# Editing an antibody Fv against a DUF2007 domain-containing protein

The target is a bacterial DUF2007 domain-containing protein: MGEKWIVVASALPLEASLVKGLLESAGIPVRLRGEAIGRLYGLNLGPLGEVEVLVPEGKVDQAREILEEHGG

The starting Fv, with each chain numbered sequentially: VH: QVQLVQSGAEVKKPGASVKVSCKASGYTSPVNLINWMRQAPGQGLEWMGWINMNNGETTYADKFQGRVTFTLDTSISTAYMELSRLRSDDTAVYYCARDDFEGYNIQGDYWGQGTLVTVSS VL: DVVMTQSPLSLPVTLGQPASISCRSSQSDPYSDGIPDLHWYLQKPGQSPQLLIYLISFRLSGVPDRFSGSGSGTDFTLKISRVEAEDVGVYYCMQMQDGLRTFGQGTKLEIK

The predicted pose of the binder on its target:
Amino acid sequence: MGEKWIVVASALPLEASLVKGLLESAGIPVRLRGEAIGRLYGLNLGPLGEVEVLVPEGKVDQAREILEEHGG
Amino acid sequence: QVQLVQSGAEVKKPGASVKVSCKASGYTSPVNLINWMRQAPGQGLEWMGWINMNNGETTYADKFQGRVTFTLDTSISTAYMELSRLRSDDTAVYYCARDDFEGYNIQGDYWGQGTLVTVSS
Amino acid sequence: DVVMTQSPLSLPVTLGQPASISCRSSQSDPYSDGIPDLHWYLQKPGQSPQLLIYLISFRLSGVPDRFSGSGSGTDFTLKISRVEAEDVGVYYCMQMQDGLRTFGQGTKLEIK
């Protein structure tokens, strides 16, 4: 019954942290979810090396608009 | 040019309310929060909350919940902070502020000039 | 609630000497796969605060490279390699978490 958290971006750790900062500066709570296996073994494989950026489901549209305007 | 211009100083009695304005000209961004802070004489910064200038959504710090209200007038790009049931320890300079982004990076921040609110019997 | 604790609260420094300011968060970010959202501000005498460093270590344009930020988890440090007269003021750390912002108490830097 908890609040759903939706992935809105996936990026390497530094970019994911920048995205988190941007969204939080817009008042959007953010969670980062990484690939522990990729970091444990030092591998930087595509989805395995990336960090997921999650927002509450009620903020998804707002987050996507921000990312579209500020991202590439 | 983006600027935040606040209303002038106010003197109030305990029990009254105060409403401080912050005109936020030049915004055209989906990232458009006005944060409110205060600073009592000789003390540090205290975050009070924010208002989203695009949709009016608000968040208040727990300490101020129930006494502070943020509103906006989109026709004049102005945010308002109203603090009720004033006490002498609400004497402070009140600031509005927002961050400026280029891509994912902060390019700078903008703060209003501050509004002194003095609460005295 | 997050509490940010700065040390020291008063920092008299001889001109040209280094300075170091510590900031500690009462809670680590439970979703710590990235860089914590930790910022440093300076309020010069008679002025509004201004952002110096964001995301622990990124200097804003125009901030001299004698300022550096570091840290991880709950412990963060702002360093000035050589204090100049223009560095006088009150330094604040601030952490954003879950859409909330929490300032430290401030560290007053002054030339002795």
């Amino acid at each position: 019954m908890g609040e759903k958290w939706i992935v809105v971006a996936s990026a390497l750790p530094l970019e994911a942290s920048l995205v988190k900062g941007l969204l939080e500066s817009a008042g959007i709570p953010v969670r980062l979810r990484g690939e522990a296996i990729g970091r444990l073994y030092g591998l930087n494989l595509g989805p395995l090396g990336e960090v997921e950026v999650l927002v509450p489901e009620g903020k998804v549209d707002q987050a996507r608009e921000i990312l579209e305007e500020h991202g590439g | 040019q983006v600027q935040l211009v606040q209303s002038g100083a106010e003197v109030k009695k305990p029990g009254a309310s105060v409403k401080v304005s912050c005109k936020a000209s030049g915004y055209t961004s989906p990232v458009n929060l006005i944060n409110w802070m205060r600073q009592a004489p000789g003390q540090g910064l205290e975050w009070m909350g924010w208002i989203n200038m695009n949709n009016g959504e608000t968040t208040y710090a727990d300490k101020f919940q129930g006494r502070v209200t943020f509103t906006l007038d989109t026709s004049i790009s102005t945010a308002y902070m109203e603090l009720s049931r004033l006490r002498s320890d609400d004497t402070a300079v009140y600031y509005c502020a927002r961050d400026d982004f280029e891509g994912y990076n902060i390019q700078g921040d903008y703060w209003g000039q501050g509004t002194l609110v003095t609460v005295s019997s | 609630d997050v509490v940010m604790t700065q040390s020291p609260l008063s920092l008299p420094v001889t001109l040209g000497q280094p300075a170091s300011i510590s900031c500690r968060s009462s809670q680590s970010d439970p979703y710590s796969d990235g860089i914590p959202d930790l910022h440093w501000y300076l309020q010069k005498p008679g002025q509004s605060p201004q952002l110096l460093i964001y995301l622990i270590s990124f200097r804003l344009s125009g901030v001299p490279d004698r300022f550096s930020g570091s840290g991880s988890g709950t412990d963060f440090t702002l360093k000035i390699s050589r204090v100049e007269a223009e560095d006088v003021g009150v330094y604040y750390c601030m952490q954003m978490q879950d859409g909330l912002r929490t300032f430290g108490q401030g560290t007053k830097l002054e030339i002795k």

All structures and outcomes here are computed, with each verdict on binding drawn from a predicted interface rather than a measurement.

## 1. Heavy-chain N55T

Heavy-chain N55T comes out behind the starting design in the prediction. N55, in CDR-H2, has no steady contact with the target, yet the variant cannot be placed with confidence. The contacts do not explain the loss, and the starting design remains the current lead.

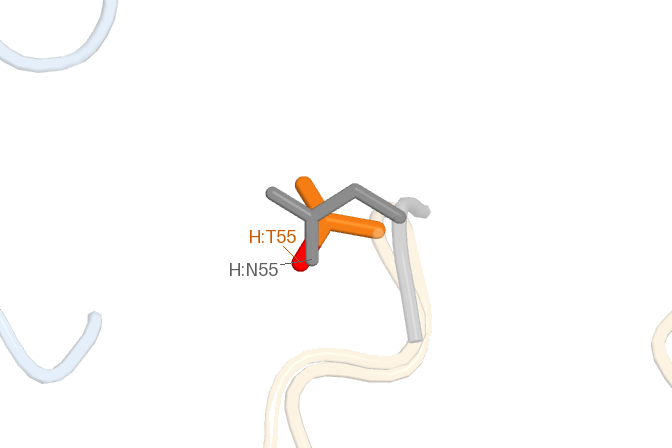
Heavy-chain N55T, with the old side chain gray and the new one orange; target residues, blue in close-ups, are too distant to appear here. In every panel, a dashed line is a polar contact in that particular model; only those that persist from model to model count as bonds in the text.

## 2. Heavy-chain L33Y and light-chain L55Y

Pairing heavy-chain L33Y with light-chain L55Y puts the variant far behind in the prediction. Heavy-chain L33 in CDR-H1 rests against target S25 and A26, while light-chain L55 in CDR-L2 meets target L18 on the same helix. The variant has no reliable pose. Tyrosine may be too bulky for either site, but the two effects cannot be separated.

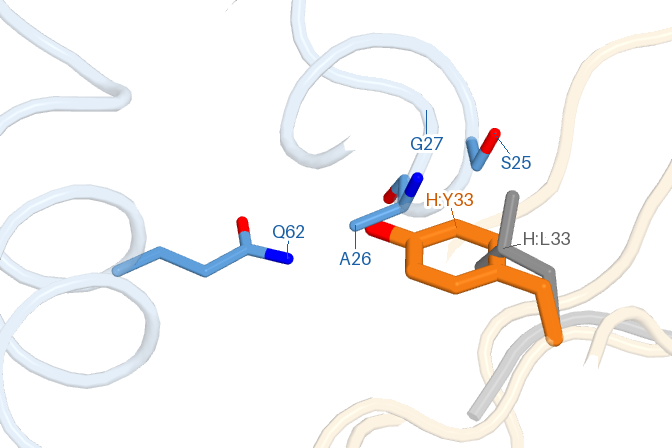
Heavy-chain L33Y, overlaid on the earlier pose, with target S25, A26, G27 and Q62.

## 3. Heavy-chain V31Y/F101A

Heavy-chain V31Y/F101A comes out far behind the current lead. V31 in CDR-H1 spans two target helices, touching L22 and A26 on one and I66 and H70 on the other. F101 in CDR-H3 covers target L22 and S25. No dependable pose emerges after the edits. Tyrosine could crowd the first site, alanine could leave a gap at the second, or both.

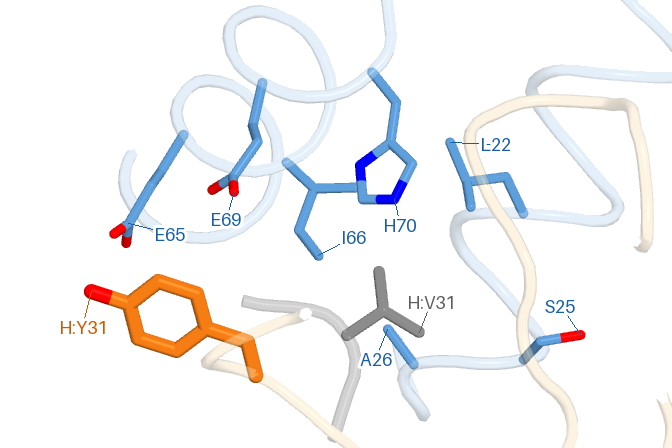
Heavy-chain V31Y, overlaid on the earlier pose, among target residues including L22, A26, I66 and H70.

## 4. Heavy-chain L33Y/N52T

With heavy-chain L33Y/N52T, the design falls far behind in the prediction. L33 lies against target S25 and A26, whereas N52 in CDR-H2 only grazes target Q62. The variant's placement is uncertain. Both variants containing L33Y fare badly, which suggests limited room at the end of the target helix, although neither tests that edit alone.

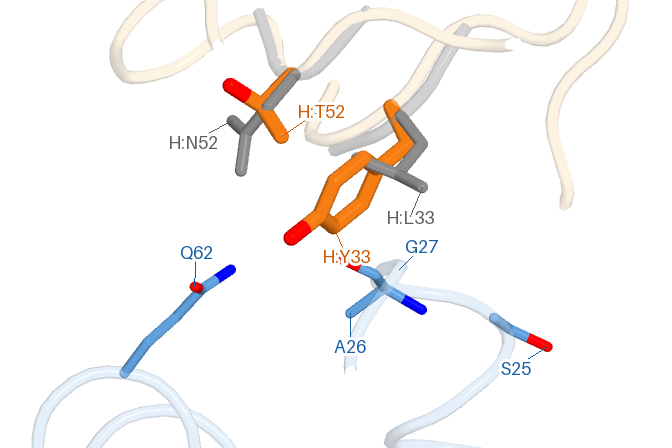
Heavy-chain L33Y/N52T, overlaid on the earlier pose, with target S25, A26, G27 and Q62.

## 5. Light-chain R101W

The prediction places light-chain R101W far behind the current lead. This CDR-L3 arginine only brushes target S25, but with tryptophan the complex has no convincing pose. A broad, rigid ring may fit poorly where a flexible, charged side chain sat. Little contact with the target does not mean that a position is free to change.

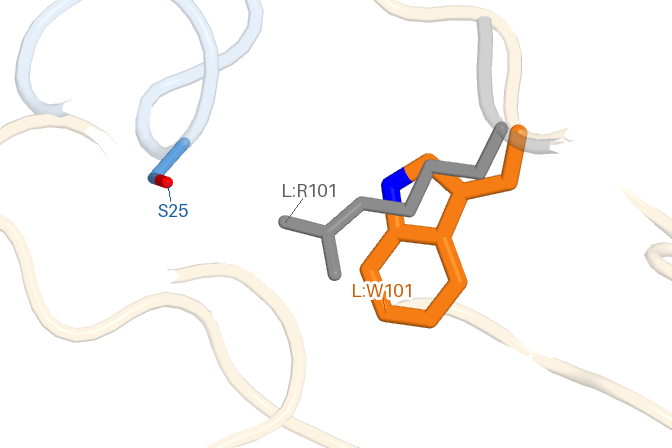
Light-chain R101W, overlaid on the earlier pose, beside target S25.

## 6. Heavy-chain N105R and light-chain D98E

Heavy-chain N105R together with light-chain D98E comes out ahead in the prediction and becomes the current lead. In CDR-H3, N105 hardly reaches target L18, while the longer arginine lies against it. In CDR-L3, D98 only skims target E24, while E98 forms a backbone hydrogen bond to it and a salt bridge with target R31. Glutamate's extra methylene plausibly brings its charge within reach.

Elsewhere, heavy-chain V31 gains contact with target S25, and light-chain L55 with target S17. Both edits carry forward, and neither can take the credit alone.

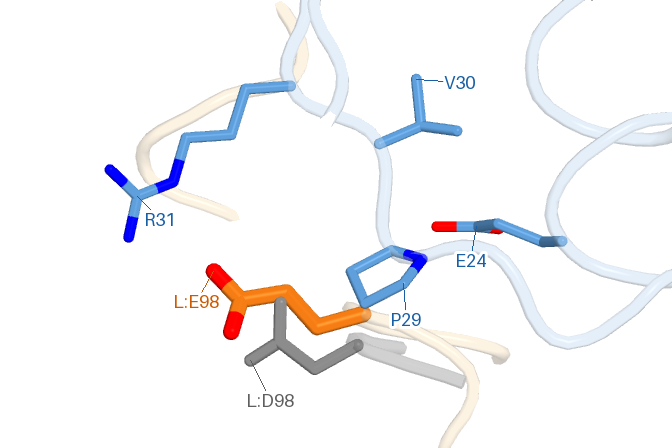
Light-chain D98E with target E24, P29, V30 and R31.

## 7. Heavy-chain R105E

Heavy-chain R105E lands behind the current lead in the prediction. Arginine leans on target L18, but glutamate makes no lasting contact. Its CDR-H3 neighbours also change: G103 loses a backbone hydrogen bond to target H70, and Y104 loses contact with target L18. The shorter, oppositely charged side chain may therefore alter how the loop sits.

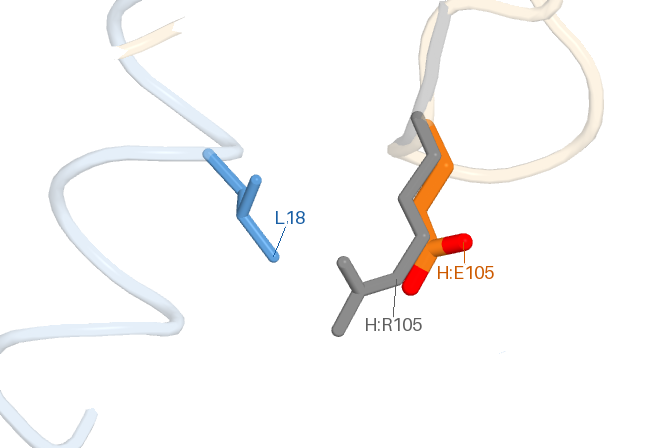
Heavy-chain R105E beside target L18.

## 8. Heavy-chain R105Y and light-chain E98N

The variant combining heavy-chain R105Y and light-chain E98N comes out behind. Tyrosine keeps the contact with target L18. Neutral asparagine, however, gives up the salt bridge with target R31 and the backbone hydrogen bond to target E24, and only grazes E24 and V30. Those losses are a plausible cause, though the tyrosine may also contribute.

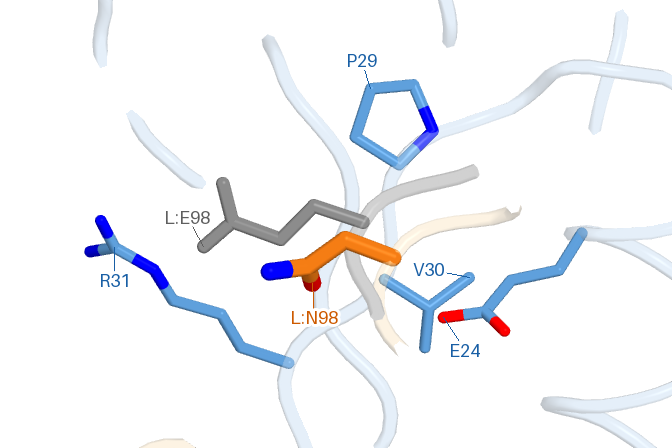
Light-chain E98N with target E24, P29, V30 and R31.

## 9. Light-chain D37R

Light-chain D37R leaves the design far behind in the prediction. D37 in CDR-L1 sits close to target E24, another negative charge, so a reversal looks attractive on paper. Yet the variant cannot be positioned reliably. Arginine is much larger than aspartate and may crowd the site or be repelled by nearby target K20.

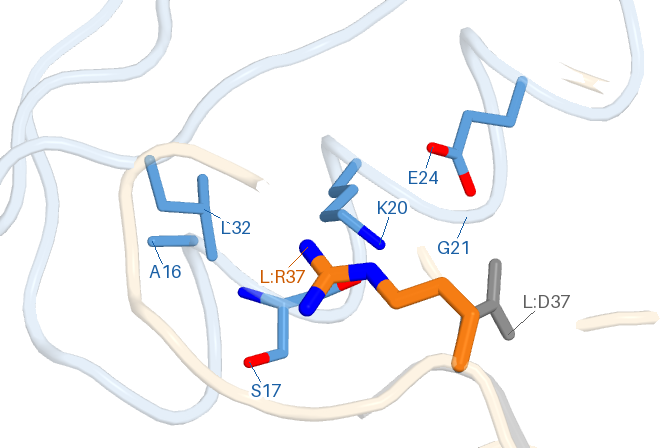
Light-chain D37R, overlaid on the earlier pose, with target residues including S17, K20, G21 and E24.

## 10. Heavy-chain D99L

Heavy-chain D99L comes out ahead in the prediction and joins the current lead. At this CDR-H3 position, both side chains make only glancing contact with target S25. The changes lie elsewhere: light-chain R101 gains a hydrogen bond to the backbone of target E24, heavy-chain V31 loses target S25, and light-chain E98 loses its bonds to target E24 and R31.

This exchange does not readily explain the gain. Leucine may suit a partly buried site better than a charged aspartate does. The result also shows that a design can advance without the R31 salt bridge.

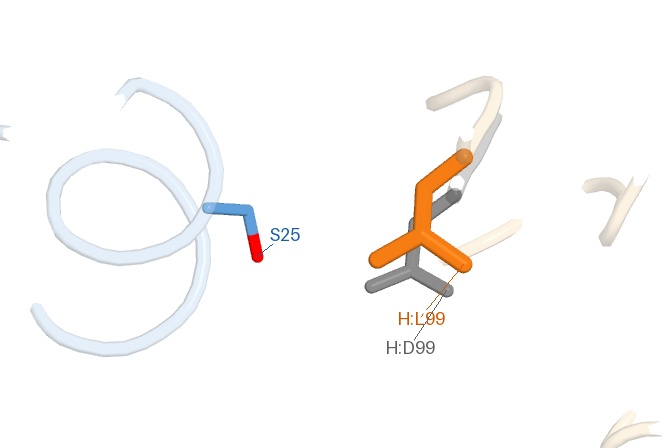
Heavy-chain D99L beside target S25.

## 11. Light-chain L55E/M96H

In the prediction, light-chain L55E/M96H falls behind the current lead. E55 still touches target S17 and L18, and in CDR-L3, H96 trades methionine's contact with target S25 for a hydrogen bond to target E24.

Heavy-chain V31, L33 and N52 gain contacts around target S25 to G27. Meanwhile, heavy-chain S29 loses a hydrogen bond to target H70, and heavy-chain P30 loses target E65 and I66. The cost could come from this looser fit on the C-terminal helix or from placing a charge against L18, and neither edit is isolated.

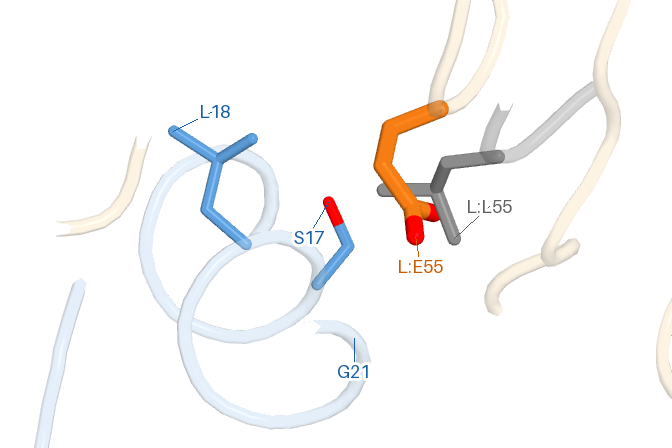
Light-chain L55E with target S17, L18 and G21.

## 12. Heavy-chain G103N

Heavy-chain G103N comes out far behind in the prediction. The backbone of this CDR-H3 glycine forms a hydrogen bond to target H70, whereas the asparagine variant yields no trustworthy pose. Glycine permits tight turns and close approaches, so adding a side chain may distort the loop or obstruct the target.

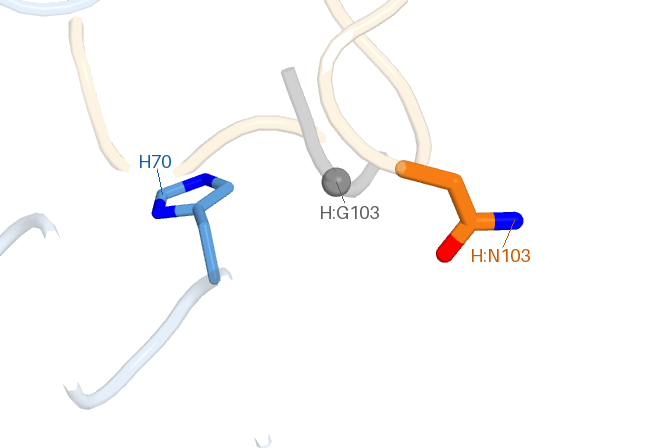
Heavy-chain G103N beside target H70.

## 13. Light-chain M96T

With light-chain M96T, the variant ends up far behind the current lead. Methionine rests on target S25, while the shorter, branched threonine merely brushes target E24. CDR-H1 also rearranges its contacts: heavy-chain P30 leaves target E65, I66 and E69 for H70, and heavy-chain V31 and L33 gain interactions with target S25.

Both variants that replace M96 pull P30 off E65 and I66. This suggests that the methionine helps set the orientation of the whole Fv.

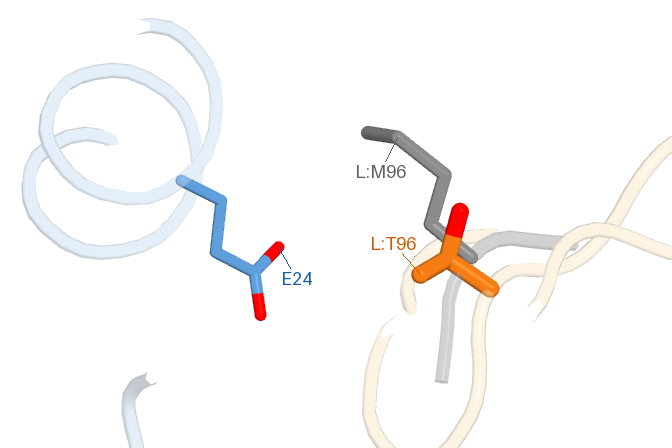
Light-chain M96T beside target E24, with the old binder overlaid on the new pose.

## 14. Heavy-chain P30T

The prediction puts heavy-chain P30T ahead, and this variant becomes the current lead. In CDR-H1, threonine preserves proline's contacts with target E65, I66 and E69 and adds a hydrogen bond to E69. Proline cannot donate a hydrogen bond, whereas the similarly compact threonine can, which probably suits this acidic stretch of helix.

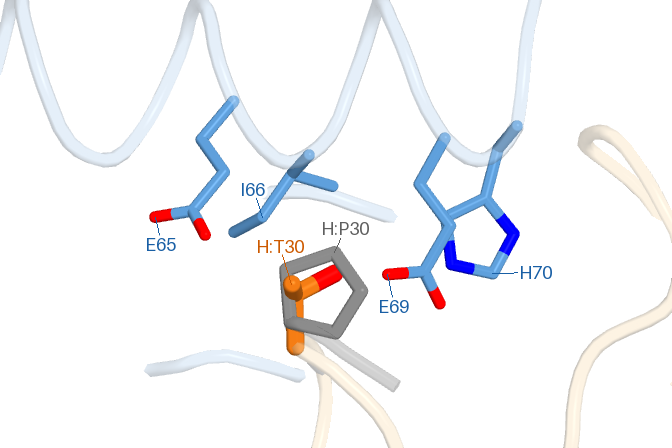
Heavy-chain P30T with target E65, I66, E69 and H70.

## 15. Light-chain S32V

Light-chain S32V comes out about level with the current lead and is not kept. The CDR-L1 serine sits against target L32, while valine only skims target K20 and L32. A more hydrophobic side chain evidently brings no closer fit here, even beside a leucine.

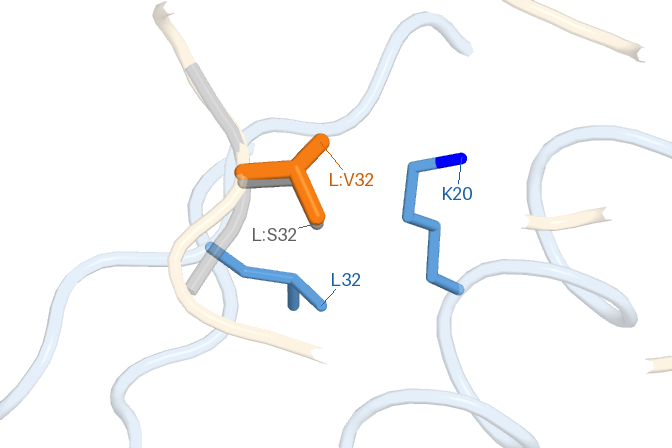
Light-chain S32V with target K20 and L32.

## 16. Light-chain Y31W

Light-chain Y31W roughly ties in the prediction, so the current lead stands. Both aromatic residues lie against target R31, and both form a backbone-to-backbone hydrogen bond with target L32. This part of CDR-L1 seems to engage the target strand equally well with either ring.

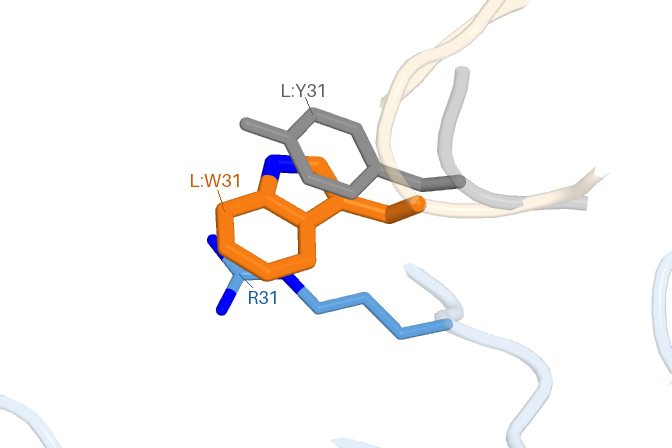
Light-chain Y31W beside target R31.

## 17. Heavy-chain F101H

Heavy-chain F101H drops far behind in the prediction. Phenylalanine covers target L22 and S25, but histidine retains only L22. Heavy-chain T30 also loses target I66, and light-chain D29 loses its salt bridge with target K20, although heavy-chain R105 picks up target L18. The smaller, more polar ring is probably a poor match for this largely hydrophobic helix face.

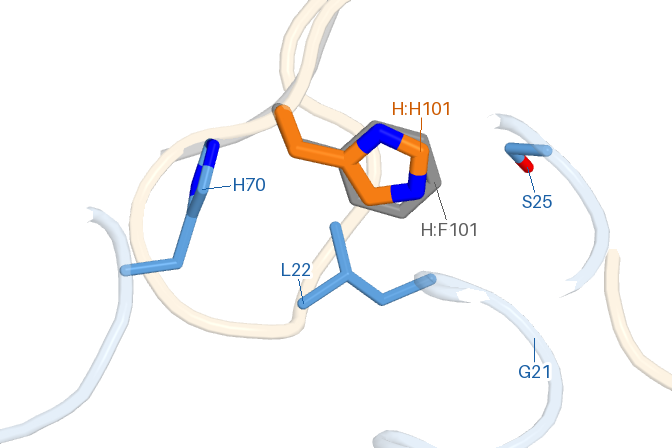
Heavy-chain F101H with target G21, L22, S25 and H70.

## The final design and what the target favors

Variant 14 is the best overall, carrying heavy-chain P30T/D99L/N105R and light-chain D98E. It comes out far ahead of the starting design in the prediction, and its interface is modelled with moderate confidence.

Its sequence: VH: QVQLVQSGAEVKKPGASVKVSCKASGYTSTVNLINWMRQAPGQGLEWMGWINMNNGETTYADKFQGRVTFTLDTSISTAYMELSRLRSDDTAVYYCARLDFEGYRIQGDYWGQGTLVTVSS VL: DVVMTQSPLSLPVTLGQPASISCRSSQSDPYSDGIPDLHWYLQKPGQSPQLLIYLISFRLSGVPDRFSGSGSGTDFTLKISRVEAEDVGVYYCMQMQEGLRTFGQGTKLEIK

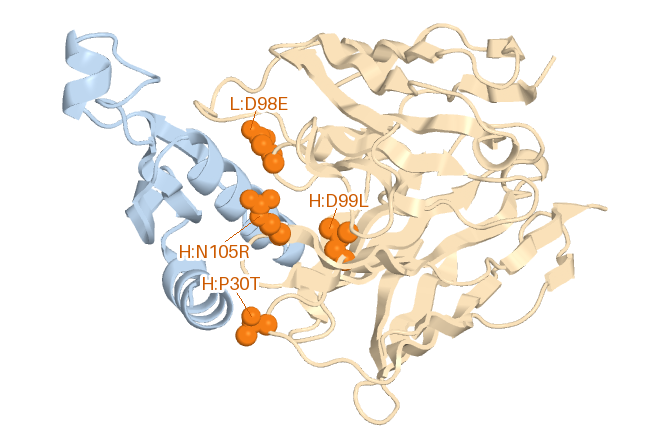
The whole final complex, with the target pale blue, the binder pale orange and the side chains that differ from the start as orange spheres.

The predictions favor hydrophobic cover for the target helix running from L14 to A26. Heavy-chain F101 and Y104 supply aromatic rings around target L22, heavy-chain V31 and L33 fit aliphatic side chains around target S25 and A26, and light-chain I35, L55 and F58 together cover target L14, S17 and L18. Along the target's C-terminal helix, the predictions favor a small hydrogen-bond donor at heavy-chain 30 and glycine at heavy-chain 103.

Around this core, heavy-chain E57 and light-chain D29 pair with target K59 and K20, respectively, and either tyrosine or tryptophan serves at light-chain 31. Leucine is favored over aspartate at heavy-chain 99. Heavy-chain R105 and light-chain E98 help as a pair, although their initial contacts are not prominent in the final model. Light-chain M96 and R101 are worth keeping despite their modest direct contact.

The predictions disfavor a polar ring at heavy-chain 101, glutamate at heavy-chain 105, threonine at heavy-chain 55 and arginine at light-chain 37. Tyrosine at heavy-chain 31 or 33 or at light-chain 55 also looks risky, though that evidence comes only from combined edits.